# Fitting a minibinder to a YkgJ family protein

A phenylalanine on a target loop marks this site, with tryptophans and glutamates nearby and a helix to one side. The target is a YkgJ family cysteine cluster protein from a marine sediment metagenome, and the binder has 90 residues. All structures and binding changes here are computed, not measured.

Target: MRKDQMIKKKNYLNLKICKGCGGACCKRMPGECFPEDFEKPLLENLIEAFKSGNWAIDWWEGDPRRNKDKLEEAYYIRPRIKGVNRLFDPSWGGECIFLKKEGCVLPPEKRPISCRLLEPKPKGIDCTNHNGTGKRGAALAWLPFTKVILEASRRIENENE

Starting binder: GMTVVEFVKEVLRDAGLSEEEINEISDDDYKEAYYARYLAKFLASILGISFEEALDKVEKKYKKNPKITEDVLRVFAVLREQLPPNQGFR

The binder's third helix makes most of the starting contacts, with Y35, Y38, L39 and F42 gathered around that phenylalanine, the target's F88. Every mutation is in the binder and is judged against the working design, the best one up to that point.

## N86V

Binder N86, in a loop, hydrogen-bonds to target E72. Is valine here harmful or helpful?

Neither, the prediction suggests, so N86 stays. Valine makes no lasting contact, and binder F89 loses its backbone hydrogen bond to target E61. These loop bonds appear dispensable in this design.

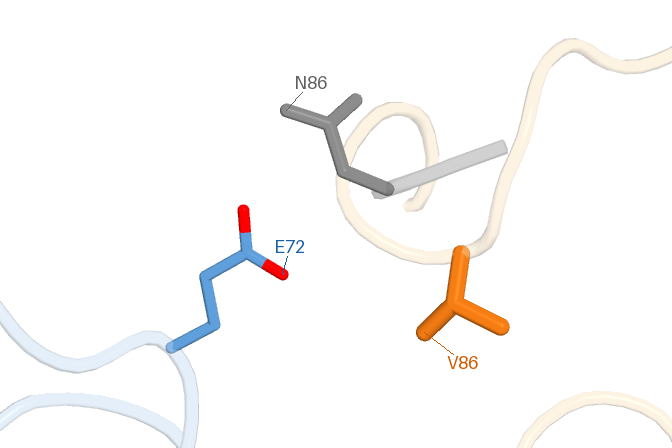
N86V beside target E72, with the old side chain gray, the new one orange and target residues blue. These views use one predicted model apiece and draw its polar contacts as dashes; the text follows the consensus of the predictions, so the two can differ.

## Y38I and R90F

Binder Y38 rests against target W59, E61 and F88 and hydrogen-bonds to E61, while binder R90 grazes E61 and G62. How do isoleucine and phenylalanine affect complex formation?

It is predicted to be about the same, and neither mutation is kept. I38 still meets W59 and F88 but loses E61, and binder K41 loses its salt bridge to E73. F90 lies against W59, E61 and W92 and bonds to E61 through its backbone, perhaps offsetting the losses.

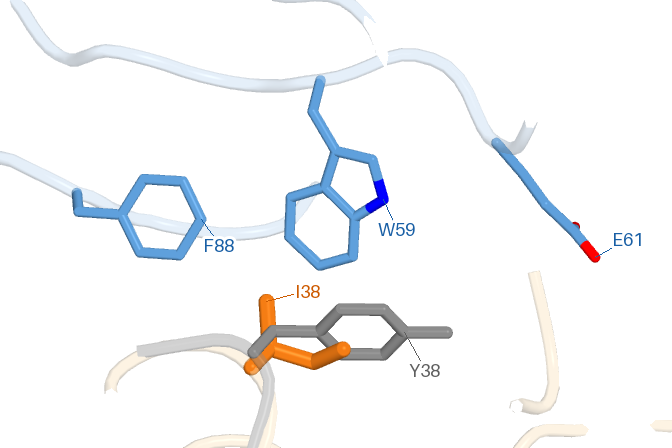
Y38I with target W59, E61 and F88.

## I46Y

Binder I46 nestles against L150, S153, R154 and E157 on the target helix. Is tyrosine likely to harm binding?

Yes, severely, by prediction, and I46 remains. The complex can no longer be modelled reliably. A spot that suits a compact, branched side chain probably lacks room for the ring.

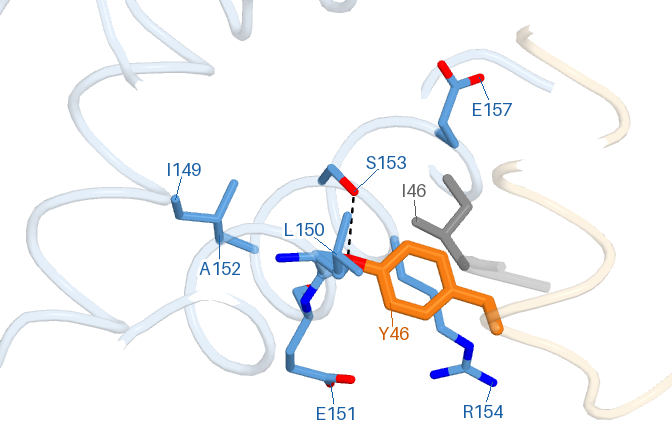
I46Y among target residues including L150, S153, R154 and E157.

## K31Y

Binder K31 lies against target W92. What does tyrosine do to binding?

It enhances predicted binding, and this becomes the working design. Y31 has the same partner, but its flat ring may cover the tryptophan better than a flexible lysine does.

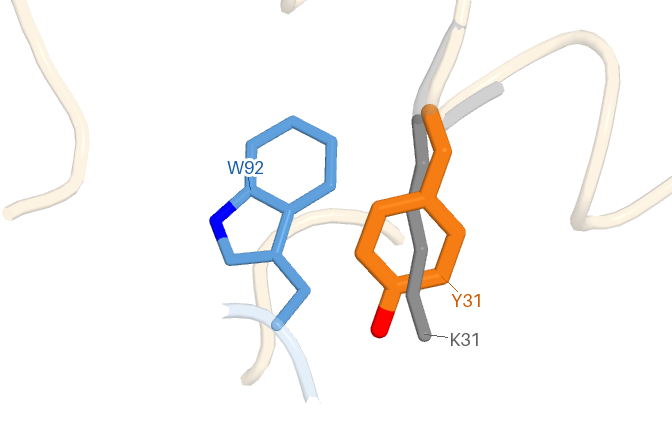
K31Y beside target W92.

## Y38F and R90L

Binder Y38 touches target W59 and F88 and hydrogen-bonds to E61, while binder R90 now has no stable contact. Do phenylalanine and leucine strengthen the binder's hold?

No, predicted binding gets much weaker, and both are discarded. No dependable pose emerges. Phenylalanine lacks the hydroxyl that bonds to E61, but the earlier design with I38 and F90 tolerated losing that bond, and R90L may share the blame.

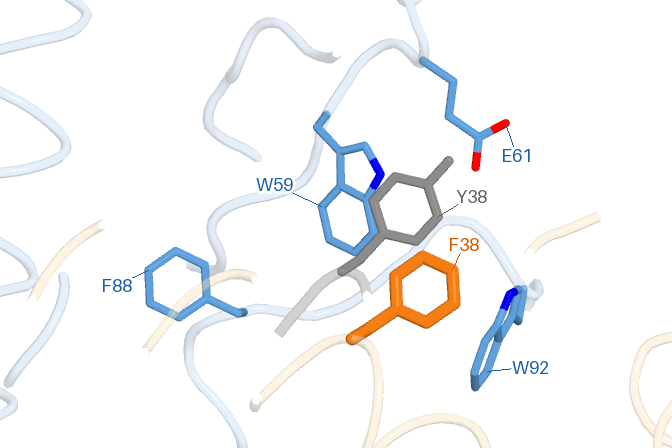
Y38F with target W59, E61, F88 and W92.

## N86V with Y31 in place

In the present working design, binder N86 only brushes target E72. Is valine harmful or helpful in this setting?

Harmful, according to the model, so N86 is retained. V86 again finds no lasting partner, and the contacts do not explain the decline. A mutation that looks neutral in one background need not be neutral in another.

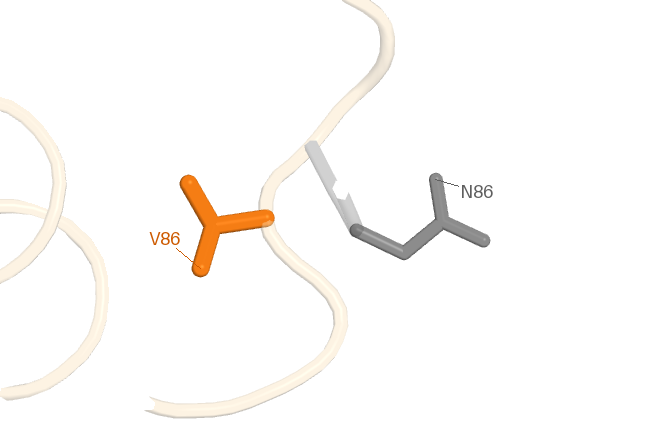
N86V, with the old binder laid onto the new pose and no target residue close enough to draw.

## Y38K

Binder Y38 still contacts target W59 and F88 and hydrogen-bonds to E61. What does lysine alone mean for complex formation?

The complex is predicted to be favoured, and K38 joins the working design. It keeps W59 and F88 and forms salt bridges to E61 and E73. Lysine seems to suit both parts of this patch, with its carbon chain along the rings and its positive tip at the glutamates.

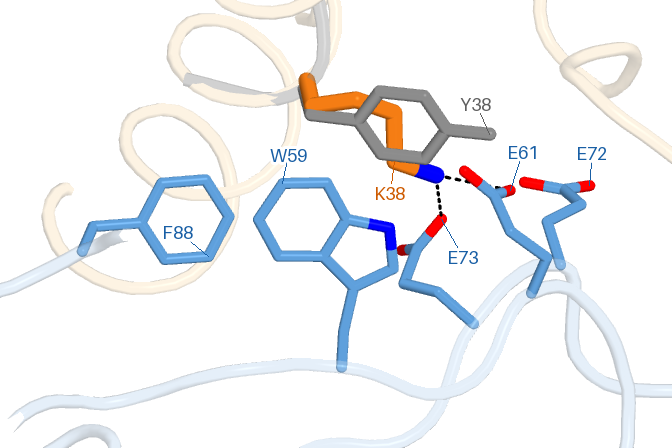
Y38K with target W59, E61, E72, E73 and F88.

## L39E and P85E

Binder L39 presses against target F88, and binder P85 skims target E72. Are glutamates at both positions likely to be harmful?

Yes, the predicted loss is large, and the pair is dropped. E39 touches target R86 instead of F88, and E85 has no settled contact. Binder Y35 gives up R86 and its hydrogen bond to the F88 backbone, and binder Y34 loses a hydrogen bond to E61. New contacts from Y35 to W59, and from binder L43 and L47 to E157, do not compensate. Placing charge beside F88 plausibly disturbs the fit, though neither mutation is isolated.

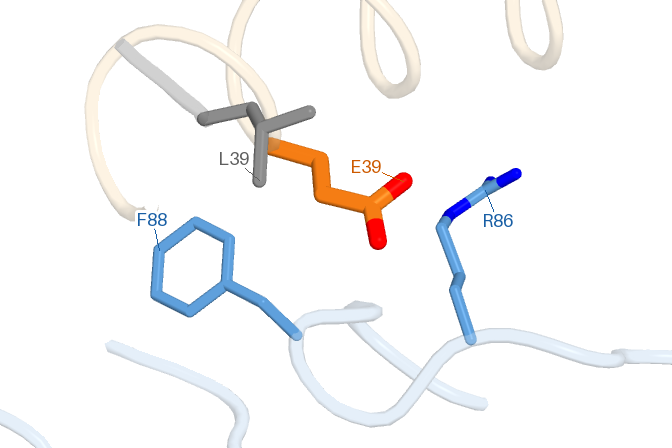
L39E with target R86 and F88.

## K38L

Binder K38 lies along target W59 and F88 and pairs with E61 and E73. What does leucine do to binding?

It impairs modelled binding, so K38 stays. L38 touches W59, F88, P90 and W92 but cannot form salt bridges, and binder K41 loses its own to E72. The extra nonpolar contact apparently cannot replace the charge pairing.

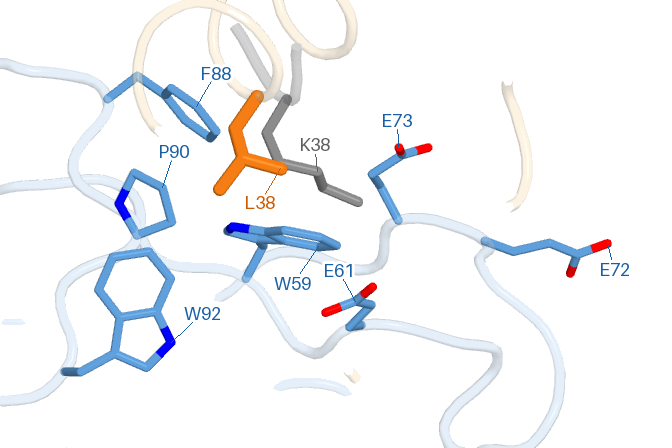
K38L with target W59, E61, E72, E73, F88, P90 and W92.

## Y31V

Binder Y31 leans on target W92. Does valine strengthen the hold?

No, binding is computed to weaken, and Y31 remains. V31 still reaches W92, but a short side chain probably covers less of the ring.

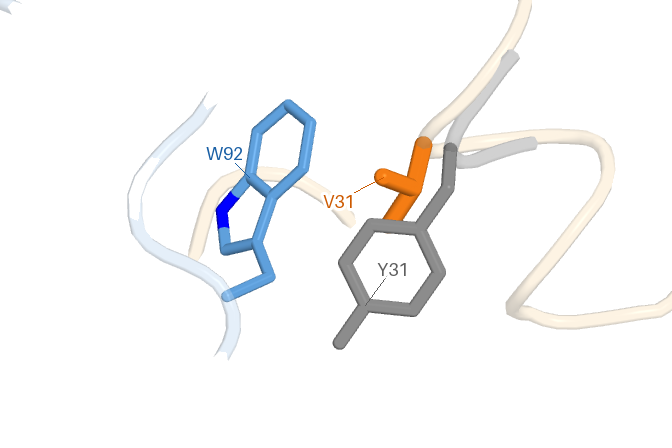
Y31V beside target W92.

## K38Y and L43E

Binder K38 links target W59 and F88 with E61 and E73, while binder L43 is only just in contact with E157. Are tyrosine and glutamate harmful or helpful?

Very harmful, the model indicates, and neither is adopted. The binder's placement becomes uncertain. Returning to tyrosine undoes an earlier gain, but Y38 was compatible with a modelled complex before, so repulsion between E43 and target E157 may add to the damage.

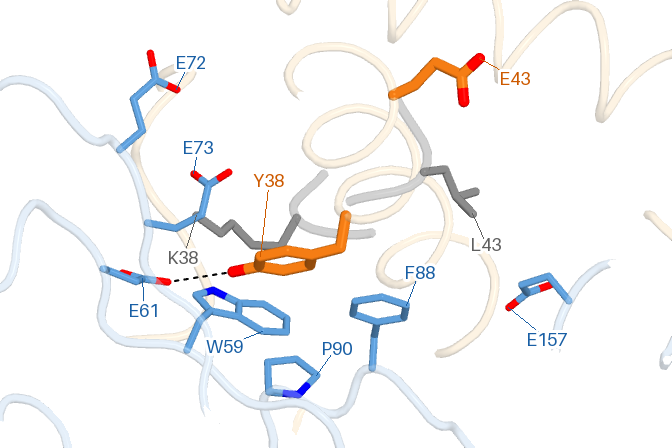
K38Y and L43E with target residues including W59, E61, E73, F88 and E157.

## Y31D

Binder Y31 has target W92 as its partner. How does aspartate affect complex formation?

The complex is predicted to be strongly disfavoured, and the mutation is set aside. No trustworthy pose is found. Aspartate is short and negatively charged, probably a poor cover for a tryptophan face.

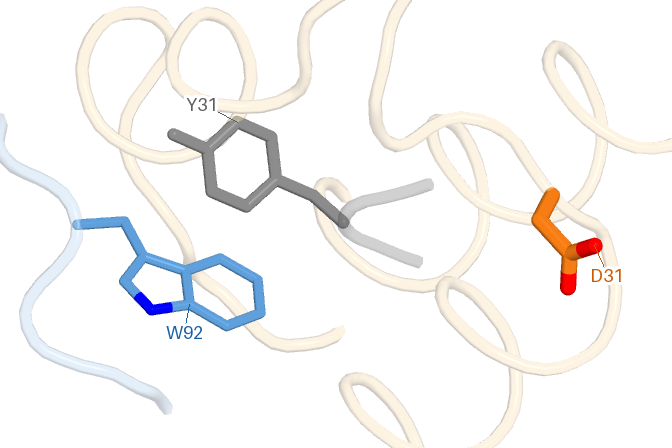
Y31D beside target W92, with the variant laid onto the earlier design's pose.

## P85N

Binder P85 makes only glancing contact with target E72. Is asparagine likely to harm binding?

No, it is predicted to be neutral, and P85 stays. N85 is just as marginal at E72, suggesting that this loop position contributes little directly.

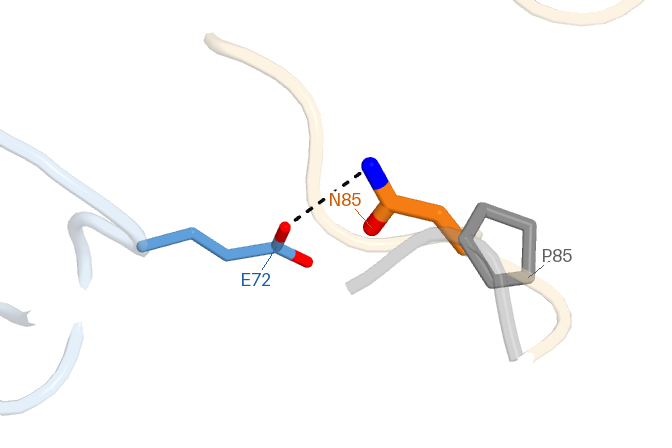
P85N near target E72.

## K61N

Binder K61, on the fourth helix, began with a salt bridge to target E157 but now merely grazes it. What does asparagine do to binding?

It leaves predicted binding about unchanged and is not kept. N61 has no persistent contact, while binder Q87 gains a backbone hydrogen bond to E72. There was probably little left to lose at this position.

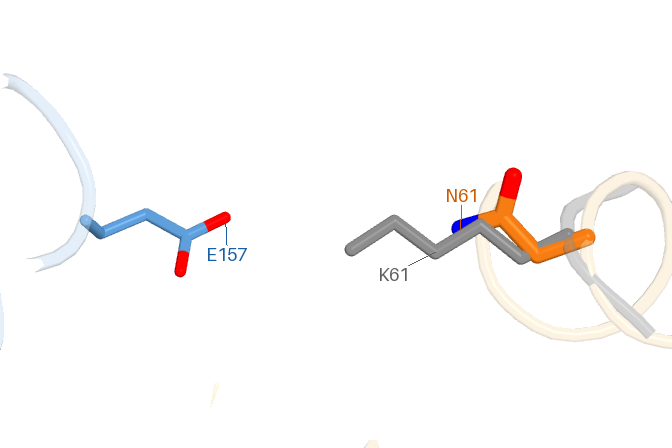
K61N near target E157.

## K38D

Binder K38 touches target W59 and F88 and forms salt bridges to E61 and E73. Does aspartate strengthen the hold?

No, predicted binding falls sharply, and K38 is retained. The model cannot place the binder with confidence. Aspartate would likely repel the glutamates that lysine attracts, while offering the rings little carbon surface.

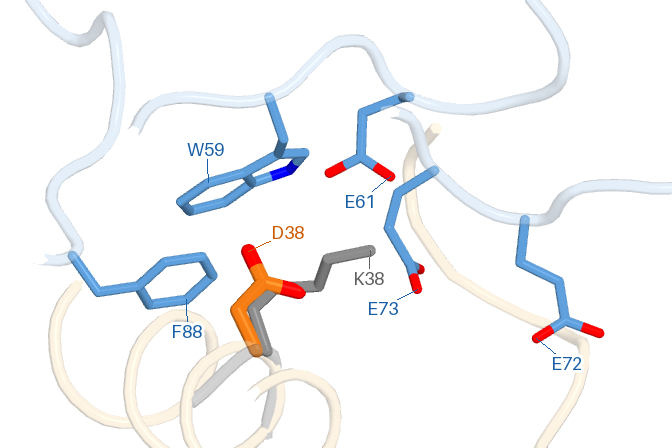
K38D with target W59, E61, E72, E73 and F88, the variant laid onto the earlier design's pose.

## Y31R and L47F

Binder Y31 sits against target W92, and binder L47 scarcely reaches E157. Are arginine and phenylalanine harmful or helpful?

Helpful, by prediction, and both enter the working design. R31 keeps the W92 contact, and F47 settles against target R154 and E157. Arginine's long, flat-tipped side chain may suit the tryptophan, and the larger ring at 47 may fill a gap, but the gain cannot be assigned to either alone.

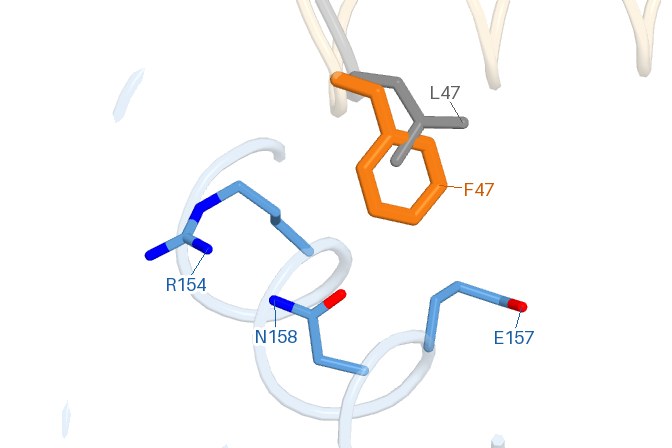
L47F with target R154, E157 and N158.

## Y34I and P85E

Binder Y34 touches and hydrogen-bonds to target E61, while binder P85 brushes E72. How do isoleucine and glutamate affect complex formation?

It is predicted to be disfavoured, so neither is carried forward. I34 leaves E61 and only skims W92, and E85 remains marginal at E72. Binder K41 loses its packing against E73, and binder F89 trades packing against E61 for a backbone hydrogen bond. The missing tyrosine hydroxyl may matter, as may the added acid near E72.

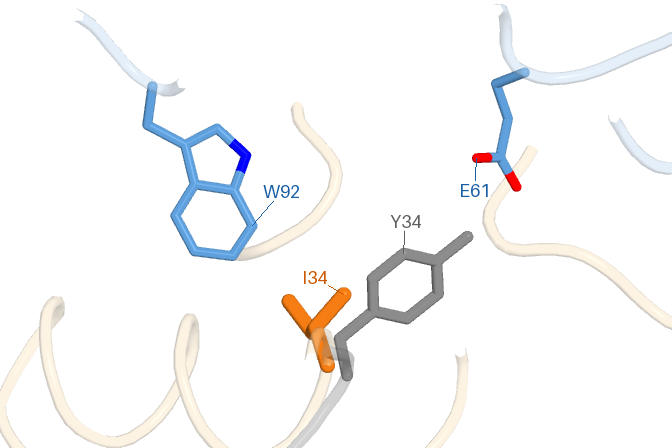
Y34I with target E61 and W92.

## E32L and N86D

Binder E32 forms a salt bridge with target R86, and binder N86 lightly touches E72. Are leucine and aspartate likely to be harmful?

Yes, the predicted harm is large, and the working design stands. No reliable complex is modelled. Leucine cannot pair with R86, and aspartate would bring negative charge near E72, so either or both could be responsible.

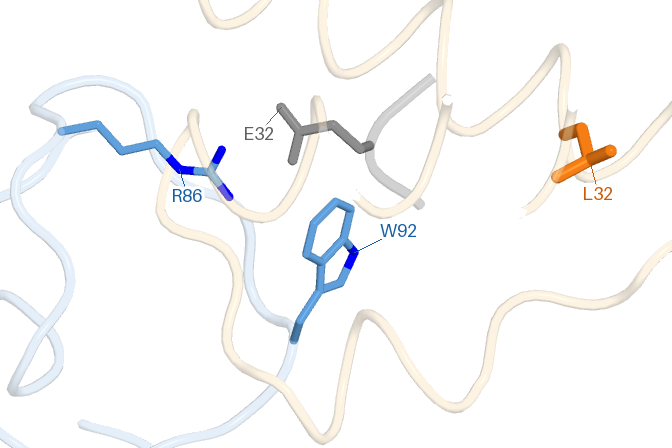
E32L with target R86 and W92, the variant laid onto the earlier design's pose.

## What this target wants

The best design carries K31R, Y38K and L47F. It is predicted to bind far better than the start, with a confidently modelled interface.

Final binder: GMTVVEFVKEVLRDAGLSEEEINEISDDDYREAYYARKLAKFLASIFGISFEEALDKVEKKYKKNPKITEDVLRVFAVLREQLPPNQGFR

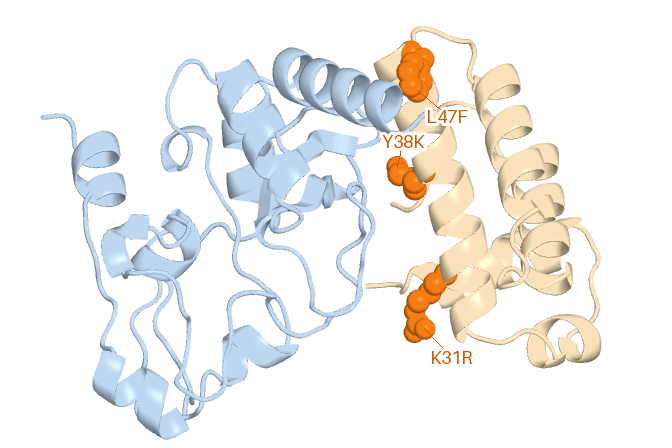
The whole final complex, with the target pale blue, the binder pale orange and side chains that differ from the start as orange spheres.

The predictions favor a helix that surrounds target F88 with aromatic and nonpolar side chains: binder Y35, L39 and F42, of which Y35 and F42 are never varied. Along the target helix, they favor compact isoleucine at binder position 46, with phenylalanine at 47 accepted as part of a paired change. Against target W92, position 31 does best with a large side chain, tyrosine or arginine, and less well with valine or aspartate.

The clearest preference is for lysine at 38, which reaches past target W59 and F88 to E61 and E73. Binder K41 adds salt bridges to E72 and E73, Y34 hydrogen-bonds to E61, and E32 pairs with target R86. Y34 and E32 look worth keeping, though each is only replaced alongside another mutation.

The predictions argue against tyrosine at 46 and against leucine or aspartate in place of K38. They also warn against new acidic residues near this site's rings and glutamates: every design that adds one fares worse, although only at 31 and 38 is the acid tested alone.